# Fitting a nanobody to a bacterial MazG-like protein

A tryptophan sits in a loop of this bacterial MazG-like protein, with an arginine close by and helices on either side. That surface is the target for the nanobody studied here.

Target sequence: MNETPAHYEKAGLIEADERALQVRAQYEQIEQRVLGRTWTLPELALGFTNDAAYVGRLVLAAESTWGIDGDVDAELRHKLAECLWWVFVLADRLDVDMPEAYEATMDRIGDGLQRTLEGMPKS

Starting binder sequence: EVQLVESGGGLVQAGGSLRLSCVASGIISSMNIMAWYRQPPGNERDWVATIDQFITKYADSVKGRFTVSRDNAKNTLYLQMNSLEPEDTATYYCWDVIRNIWGQGTLVTVSS

Backbone model:
Amino acid sequence: MNETPAHYEKAGLIEADERALQVRAQYEQIEQRVLGRTWTLPELALGFTNDAAYVGRLVLAAESTWGIDGDVDAELRHKLAECLWWVFVLADRLDVDMPEAYEATMDRIGDGLQRTLEGMPKS
Amino acid sequence: EVQLVESGGGLVQAGGSLRLSCVASGIISSMNIMAWYRQPPGNERDWVATIDQFITKYADSVKGRFTVSRDNAKNTLYLQMNSLEPEDTATYYCWDVIRNIWGQGTLVTVSS
Repeated sequence: MNETPAHYEKAGLIEADERALQVRAQYEQIEQRVLGRTWTLPELALGFTNDAAYVGRLVLAAESTWGIDGDVDAELRHKLAECLWWVFVLADRLDVDMPEAYEATMDRIGDGLQRTLEGMPKS
Repeated sequence: EVQLVESGGGLVQAGGSLRLSCVASGIISSMNIMAWYRQPPGNERDWVATIDQFITKYADSVKGRFTVSRDNAKNTLYLQMNSLEPEDTATYYCWDVIRNIWGQGTLVTVSS
């Protein structure tokens, strides 16, 4: 069994990005054929916002008495996957290399947090 | 199993109105596109209307008389049909374009 360090993590994110964009391309072919145009960037942004808000509602349903009909767990898994899809789609339309942006952002935040943890005063 | 179930068809006199419903089951994609088609007796299915979250389109023959809408909380697609004419007589079907699923249809008969 080959040990592959952080490179597998980057390759996995690159593959997820590519899969998301392939699915978006399929949607666009259908949209063009049956609707006569594809969604605009603002429409895509609103779609993402709506799904992100709906994830919040699903979390409340899973943890409270505020119920929703149906299988909340299955719908939550589905909507979380779609939220990730939206991120890749929006990043592509905005010319953001999402795998690179994610790694750089996590590295920067992680390094900062580690320095804070190492330097914290003892109480 | 995933199903689409149409309802609301019936006999109505010319000039009347009906509202059709199509209830969808299963997990539905955020990019869901839905359509209404109709099949007059002895003829092929004809497109009526298509809707997604932002775009709505109608066939010229129904524009101004029919309105398609959806209630995402109930996973339900509607077709409000006003000013019905005998030529609107058909079995009406809903189609989930992304999942490629058709309902069984509901019959609308418009008498003069």

All structures and outcomes below come from computation, not from experiment. Residues are numbered sequentially along each chain, without an antibody numbering scheme.

In the starting model, the tryptophan, target Trp39, meets binder Met31 from the first binding loop (CDR1) and Asp52, Gln53 and Phe54 from CDR2. In CDR3, binder Val97 rests against target Val34, and binder Ile98 against target Tyr27.

Each design mutates the reference, meaning the best binder so far, and replaces it only if predicted to bind better.

## The CDR1 contacts and the CDR2 aromatic

Could Ile27Val with Ile98Leu cost the binder some of its grip on the target?

Result: Yes, the predicted grip loosens. In the reference, binder Ile27 lies against target Ala74 and His78, and binder Ile98 against target Tyr27. Both mutations keep a hydrophobic side chain, yet the variant cannot be placed reliably, so its contacts offer no explanation.

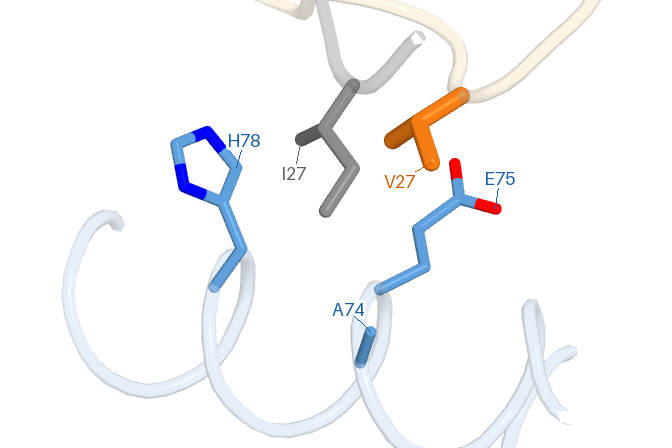
Ile27Val near target Ala74, Glu75 and His78, with the old side chain gray, the new one orange and target residues blue. Throughout, dashed lines are the polar contacts of just the one model drawn; some don't hold up in repeat predictions, and the text doesn't count them.

In which direction does Ile27Asp alone push binding?

Result: Downward, by prediction. No trustworthy pose emerges. A short, charged aspartate is plausibly a poor substitute for the isoleucine's nonpolar contact with target Ala74 and His78.

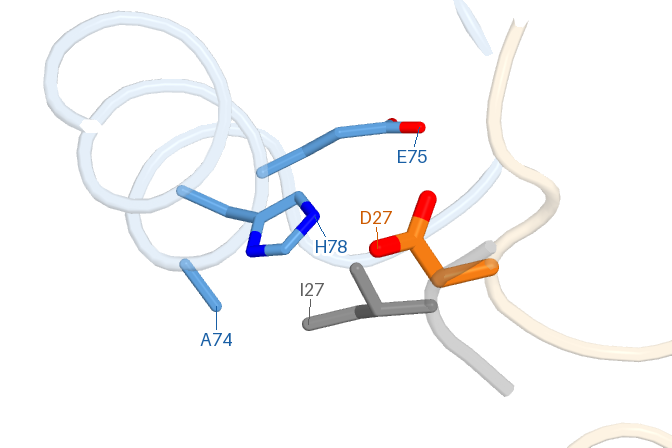
Ile27Asp beside target Ala74, Glu75 and His78.

If the variant with Ser30Pro and Phe54Trp were made, would it lose grip?

Result: Yes, its grip is expected to loosen. Binder Ser30 hydrogen-bonds to target Asp51, Lys79 and Glu82, while binder Phe54 lies against target Trp39, Glu43 and Leu46. Proline lacks both a hydroxyl and a backbone NH, and tryptophan needs extra room. Either could matter, but the new pose is uncertain.

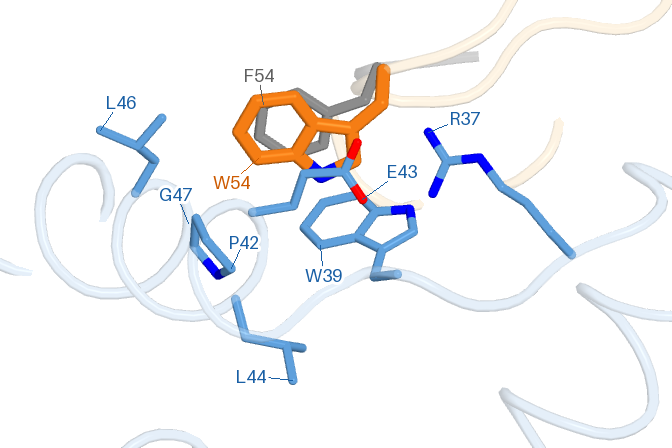
Phe54Trp, overlaid on the reference pose, among target Trp39, Glu43 and Leu46.

Could Ile27Val with Phe54Ala weaken the binder's hold?

Result: Yes, the modelled hold weakens. Valine shortens the side chain facing target Ala74 and His78, and alanine removes the ring that meets target Trp39. Lost packing is a reasonable guess, with no dependable pose to confirm it.

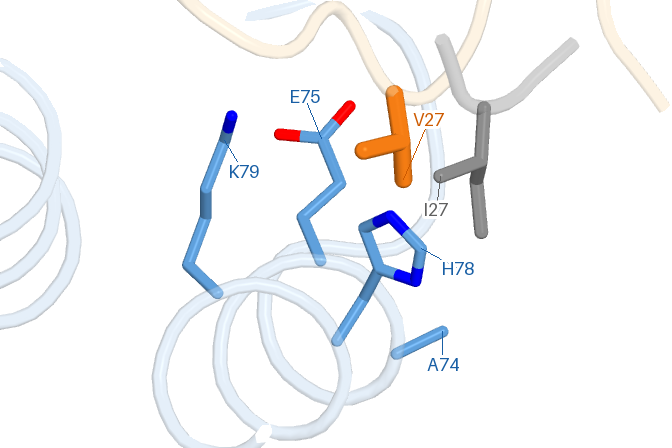
Ile27Val with target Ala74, Glu75, His78 and Lys79.

## Around target Leu35 and Arg37

In which direction do Thr50Pro and Lys57Arg push binding?

Result: Upward in the prediction, and both mutations enter the reference. Binder Thr50 only grazes target Val34 and Leu35, whereas proline packs against both. Binder Arg57 keeps the lysine's contact with target Leu35 and adds a hydrogen bond to the backbone of target Val34. A nonpolar ring and a long hydrogen-bond donor seem to suit this helix end, though their contributions cannot be separated.

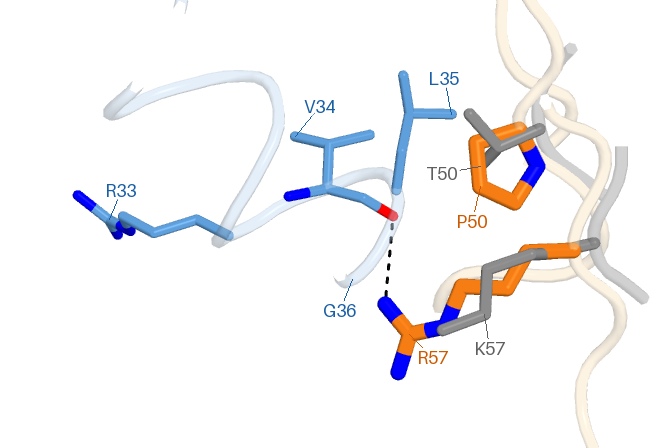
Lys57Arg and Thr50Pro beside target Arg33, Val34, Leu35 and Gly36.

If the Ile55Thr variant were made, would it lose grip?

Result: Yes, its predicted grip loosens greatly. Binder Ile55 packs against target Leu35 and Arg37. Threonine trades that packing for a hydrogen bond to the arginine, and binder Ile27, Gln53 and Ile98 each lose a contact. In this pose, the polar bond apparently cannot repay the lost packing.

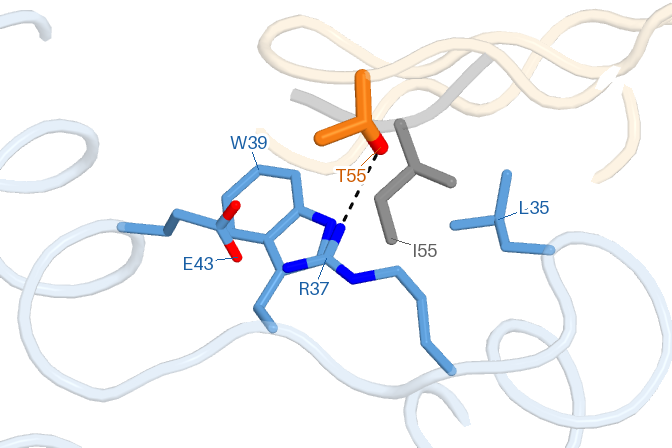
Ile55Thr with target Leu35, Arg37, Trp39 and Glu43.

## Across the CDR1 and CDR2 face

Could Ser29Trp, Ser30Tyr and Gln53Ile together cost the binder some grip?

Result: Yes, the computed grip loosens. Binder Trp29 leans on target His78 and Lys79, which the serine only brushes. However, binder Tyr30 gives up the hydrogen bonds of Ser30 to rest on target Asn50, and binder Ile53 loses the glutamine's contacts with target Trp39 and Asn50. The new packing may not cover these losses.

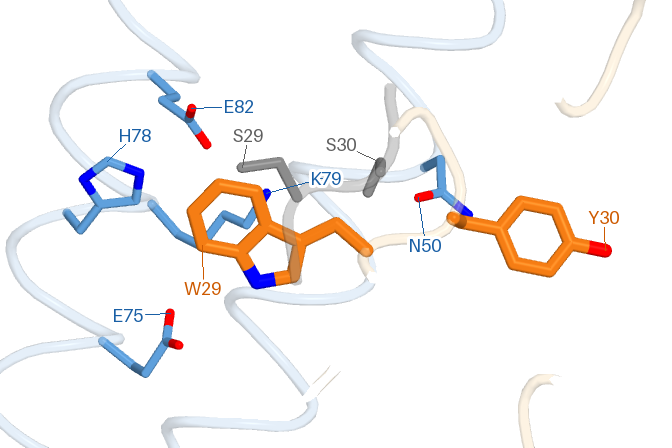
Ser30Tyr and Ser29Trp near target Asn50, His78, Lys79 and Glu82, with the old binder overlaid on the new pose.

Which way do Asp52Tyr, Phe54Tyr and Ile55Leu move binding?

Result: Steeply downward, by prediction. Binder Asp52 touches target Leu35 and hydrogen-bonds to target Trp39, with binder Phe54 and Ile55 packing alongside. Reshaping all three may spoil the fit around the target loop, but the variant has no reliable pose to inspect.

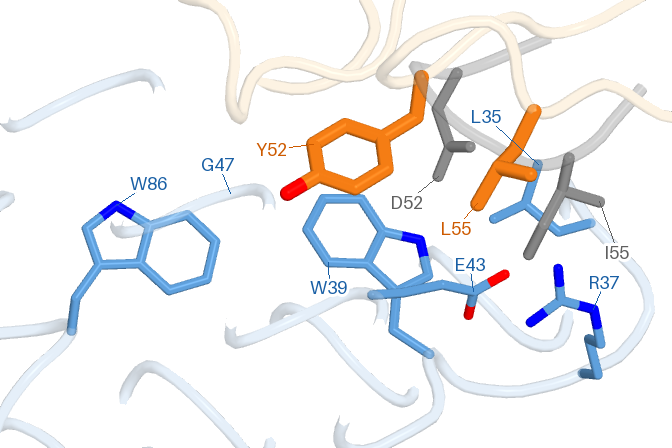
Asp52Tyr and Ile55Leu around target Leu35, Arg37 and Trp39.

Would a binder carrying only the mutation Ile55Val lose grip?

Result: Yes, its grip is expected to loosen sharply. Valine is just one carbon smaller, yet it loses target Leu35 and scarcely reaches target Arg37. Binder Pro50 also leaves that leucine, and a new salt bridge from binder Asp52 to target Arg37 does not compensate. Together with Ile55Thr, this suggests that this pose needs isoleucine's reach as well as its nonpolar character.

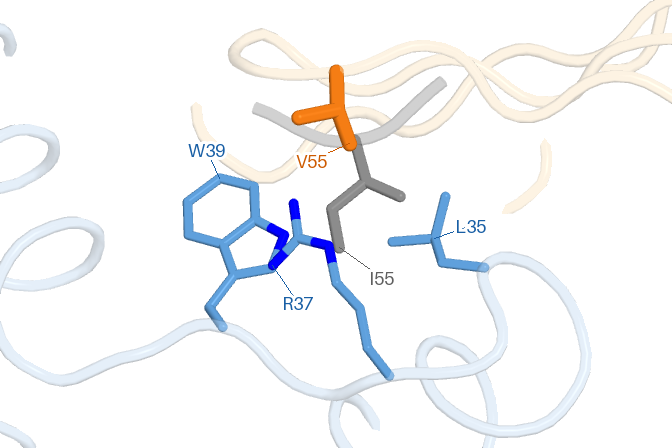
Ile55Val beside target Leu35, Arg37 and Trp39.

Could Ser30Arg, Phe54Asn and Ile55Thr weaken the binder's hold?

Result: Yes, the modelled hold is far weaker. The mutations replace the serine bonded to target Asp51, Lys79 and Glu82, and turn two hydrophobic CDR2 contacts polar. With the pose unresolved, the loss cannot be divided among them.

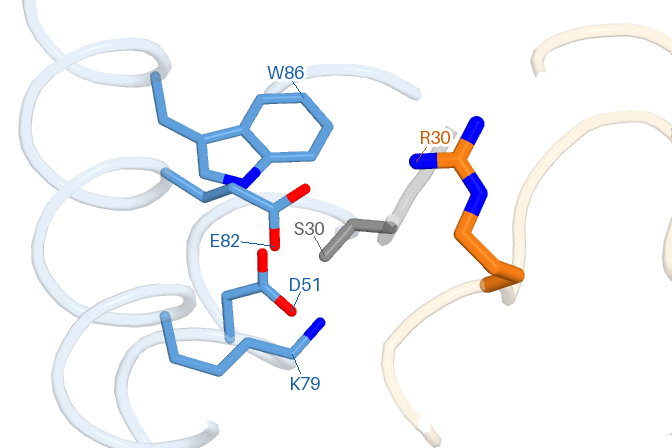
Ser30Arg, overlaid on the reference pose, near target Asp51, Lys79, Glu82 and Trp86.

In which direction do Ile27Val, Ser30Ile and Phe54Tyr push binding?

Result: Far downward in the prediction. Isoleucine cannot reproduce the side-chain hydrogen bonds of binder Ser30, while the other mutations alter groups that face target His78 and Trp39. These are only possible causes, since the variant finds no convincing placement.

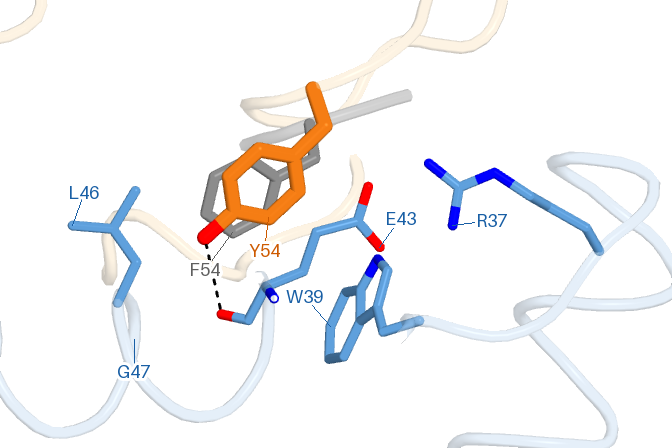
Phe54Tyr among target Arg37, Trp39, Glu43, Leu46 and Gly47.

If the variant with Ile27Arg, Ser30Tyr and Ile55Thr were made, would it lose grip?

Result: No, its predicted grip tightens, and all three mutations join the reference. The pose shifts. Binder Arg27 leaves target Ala74 and His78 to lie against target Tyr54 and hydrogen-bond to target Asn50, despite the nearby positive charge of target Lys79. Binder Tyr30 exchanges the serine's polar network for packing on target Leu46 and Asn50. Binder Thr55 hydrogen-bonds to target Arg37, and binder Ser29 to target Lys79.

Ile55Thr alone is strongly unfavorable, and Ser30Tyr appears in an earlier losing design. The shifted pose probably changes what these positions need, and no single mutation can take the credit.

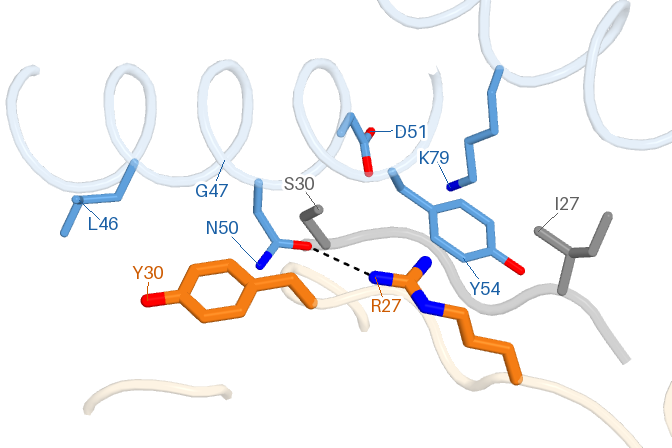
Ser30Tyr and Ile27Arg near target Leu46, Asn50, Tyr54 and Lys79, with the old binder overlaid on the new pose.

## Along the CDR2 loop

Could Thr56Pro cost the binder some of its grip?

Result: No, the computed grip tightens, and the proline is carried forward. Neither residue has a lasting contact with the target. Elsewhere, binder Tyr30 gains target Gly47, binder Met31 loses target Glu43, and binder Thr55 loses its hydrogen bond to target Arg37. These changes do not readily explain the gain. Proline may help indirectly by restricting the loop's backbone.

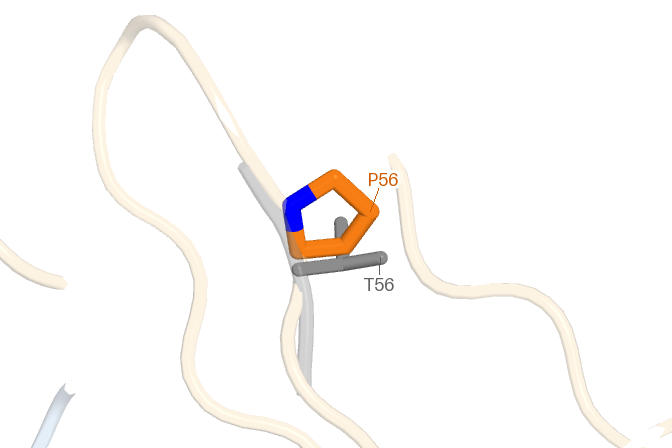
Thr56Pro, with no target residue near enough to be drawn.

Which way does Asp52Asn move binding?

Result: Sharply downward, by prediction. In the reference, binder Asp52 forms a salt bridge with target Arg37 and a hydrogen bond with target Trp39. Asparagine still touches target Leu35 and Trp39 but makes neither bond, and binder Ser29 loses its bond to target Lys79. Because the two side chains are so close in size, the negative charge is probably what counts.

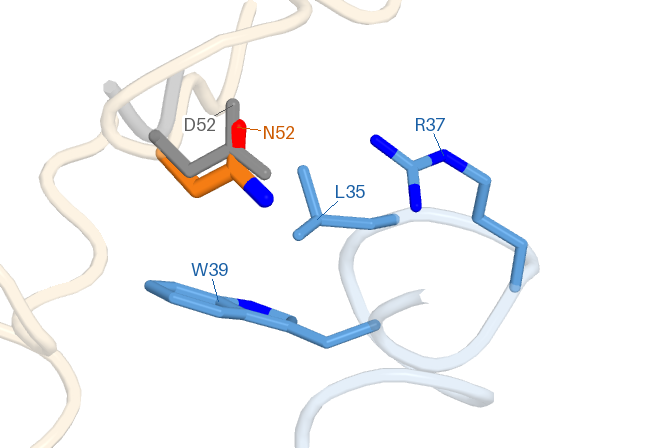
Asp52Asn beside target Leu35, Arg37 and Trp39.

If the Ile51Glu variant were made, would its hold weaken?

Result: Yes, a weaker hold is expected. Binder Ile51 only skims target Leu35, and glutamate makes no stable contact, so the interface says little about the cause. This position usually points into a nanobody's core, where a charge could unsettle CDR2.

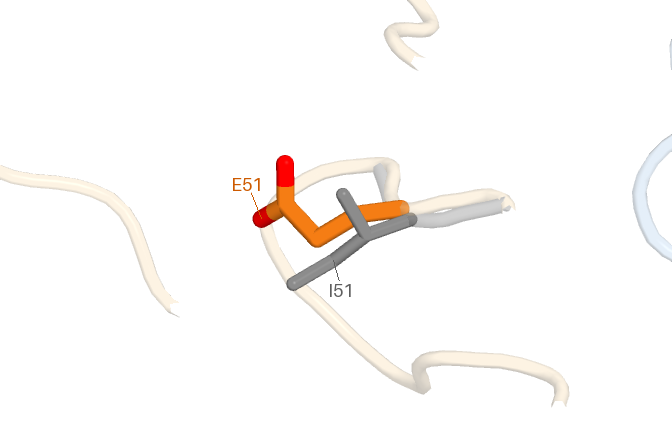
Ile51Glu, with no target residue close enough to show.

## Packing against the target helices

Could Ser29Phe, Phe54Ile and Ile98Thr cost the binder some grip?

Result: Yes, the predicted grip loosens greatly. Binder Phe29 packs against target Tyr54 and Lys79 but sacrifices the serine's hydrogen bond. Binder Ile54 loses the ring's contacts with target Trp39, Glu43 and Leu46, and binder Thr98 hardly reaches target Tyr27. The combined losses likely outweigh the new packing.

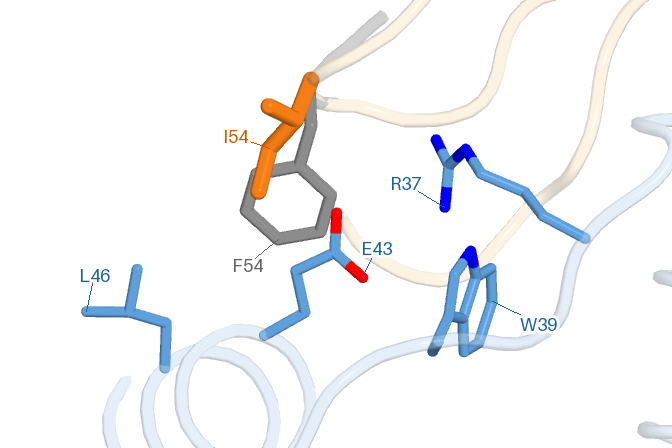
Phe54Ile with target Arg37, Trp39, Glu43 and Leu46.

In which direction does Ile33Leu push binding?

Result: Downward in the model. Binder Ile33 touches target Leu35 and Trp39. Leucine keeps the first but swaps the tryptophan for target Val34, and binder Tyr30 loses target Gly47. The two side chains are isomers, so the position of the branch seems to matter.

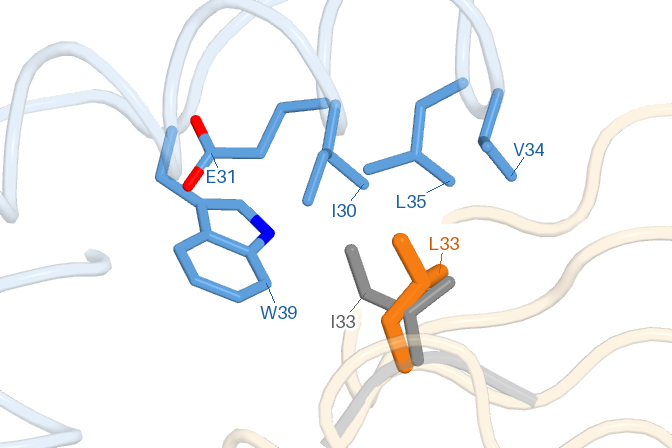
Ile33Leu near target Val34, Leu35 and Trp39.

Would a binder made with Arg27Tyr and Phe54Tyr lose grip?

Result: Yes, its grip is predicted to be much looser. Binder Tyr27 packs against target Tyr54 and Lys79 and removes a pairing of like charges, which looks helpful. However, binder Tyr54 keeps only target Glu43 and Leu46, losing target Trp39. The added hydroxyl may displace the ring, although losing the arginine could also contribute.

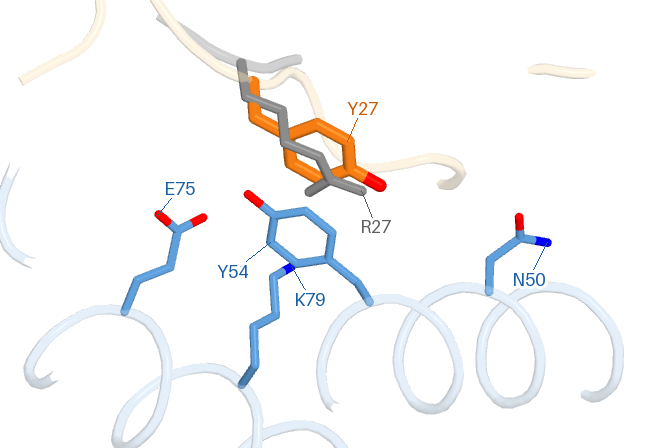
Arg27Tyr beside target Asn50, Tyr54, Glu75 and Lys79.

## The whole interface

The best design carries Ile27Arg, Ser30Tyr, Thr50Pro, Ile55Thr, Thr56Pro and Lys57Arg. It is predicted to bind far better than the starting nanobody, and its interface is modelled with confidence.

Final binder sequence: EVQLVESGGGLVQAGGSLRLSCVASGRISYMNIMAWYRQPPGNERDWVAPIDQFTPRYADSVKGRFTVSRDNAKNTLYLQMNSLEPEDTATYYCWDVIRNIWGQGTLVTVSS

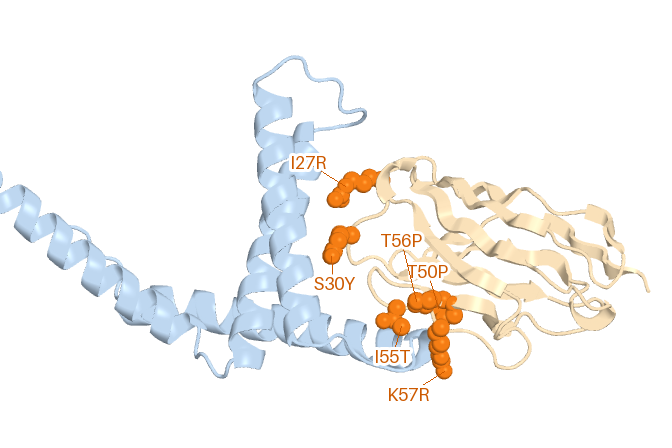
The final complex, with the target pale blue, the binder pale orange and the side chains that differ from the start as orange spheres.

The predictions favor a binder that surrounds target Trp39 with hydrophobic side chains, here Met31, Ile33 and Phe54, and uses the negatively charged Asp52 to engage both that tryptophan and target Arg37. Every design replacing binder Phe54 fares worse, although none changes it alone.

At target Val34 and Leu35, they favor nonpolar packing plus hydrogen bonds to the target backbone, supplied by binder Pro50 and Arg57 as a pair. Binder Val97 and Ile98 retain their packing on target Val34 and Tyr27, respectively, and binder Pro56 helps without steady contact.

In CDR1, the favored arrangement lays binder Arg27 against target Tyr54, sets binder Tyr30 over target Leu46, Gly47 and Asn50, and lets binder Ser29 hydrogen-bond to target Lys79. It arrives together with binder Thr55 and a shifted pose, so these features are best treated as a set.

The predictions argue against neutralizing binder Asp52, placing an acid at binder position 27 or 51, swapping binder Ile33 for leucine, or shortening binder Ile55 without the accompanying CDR1 mutations.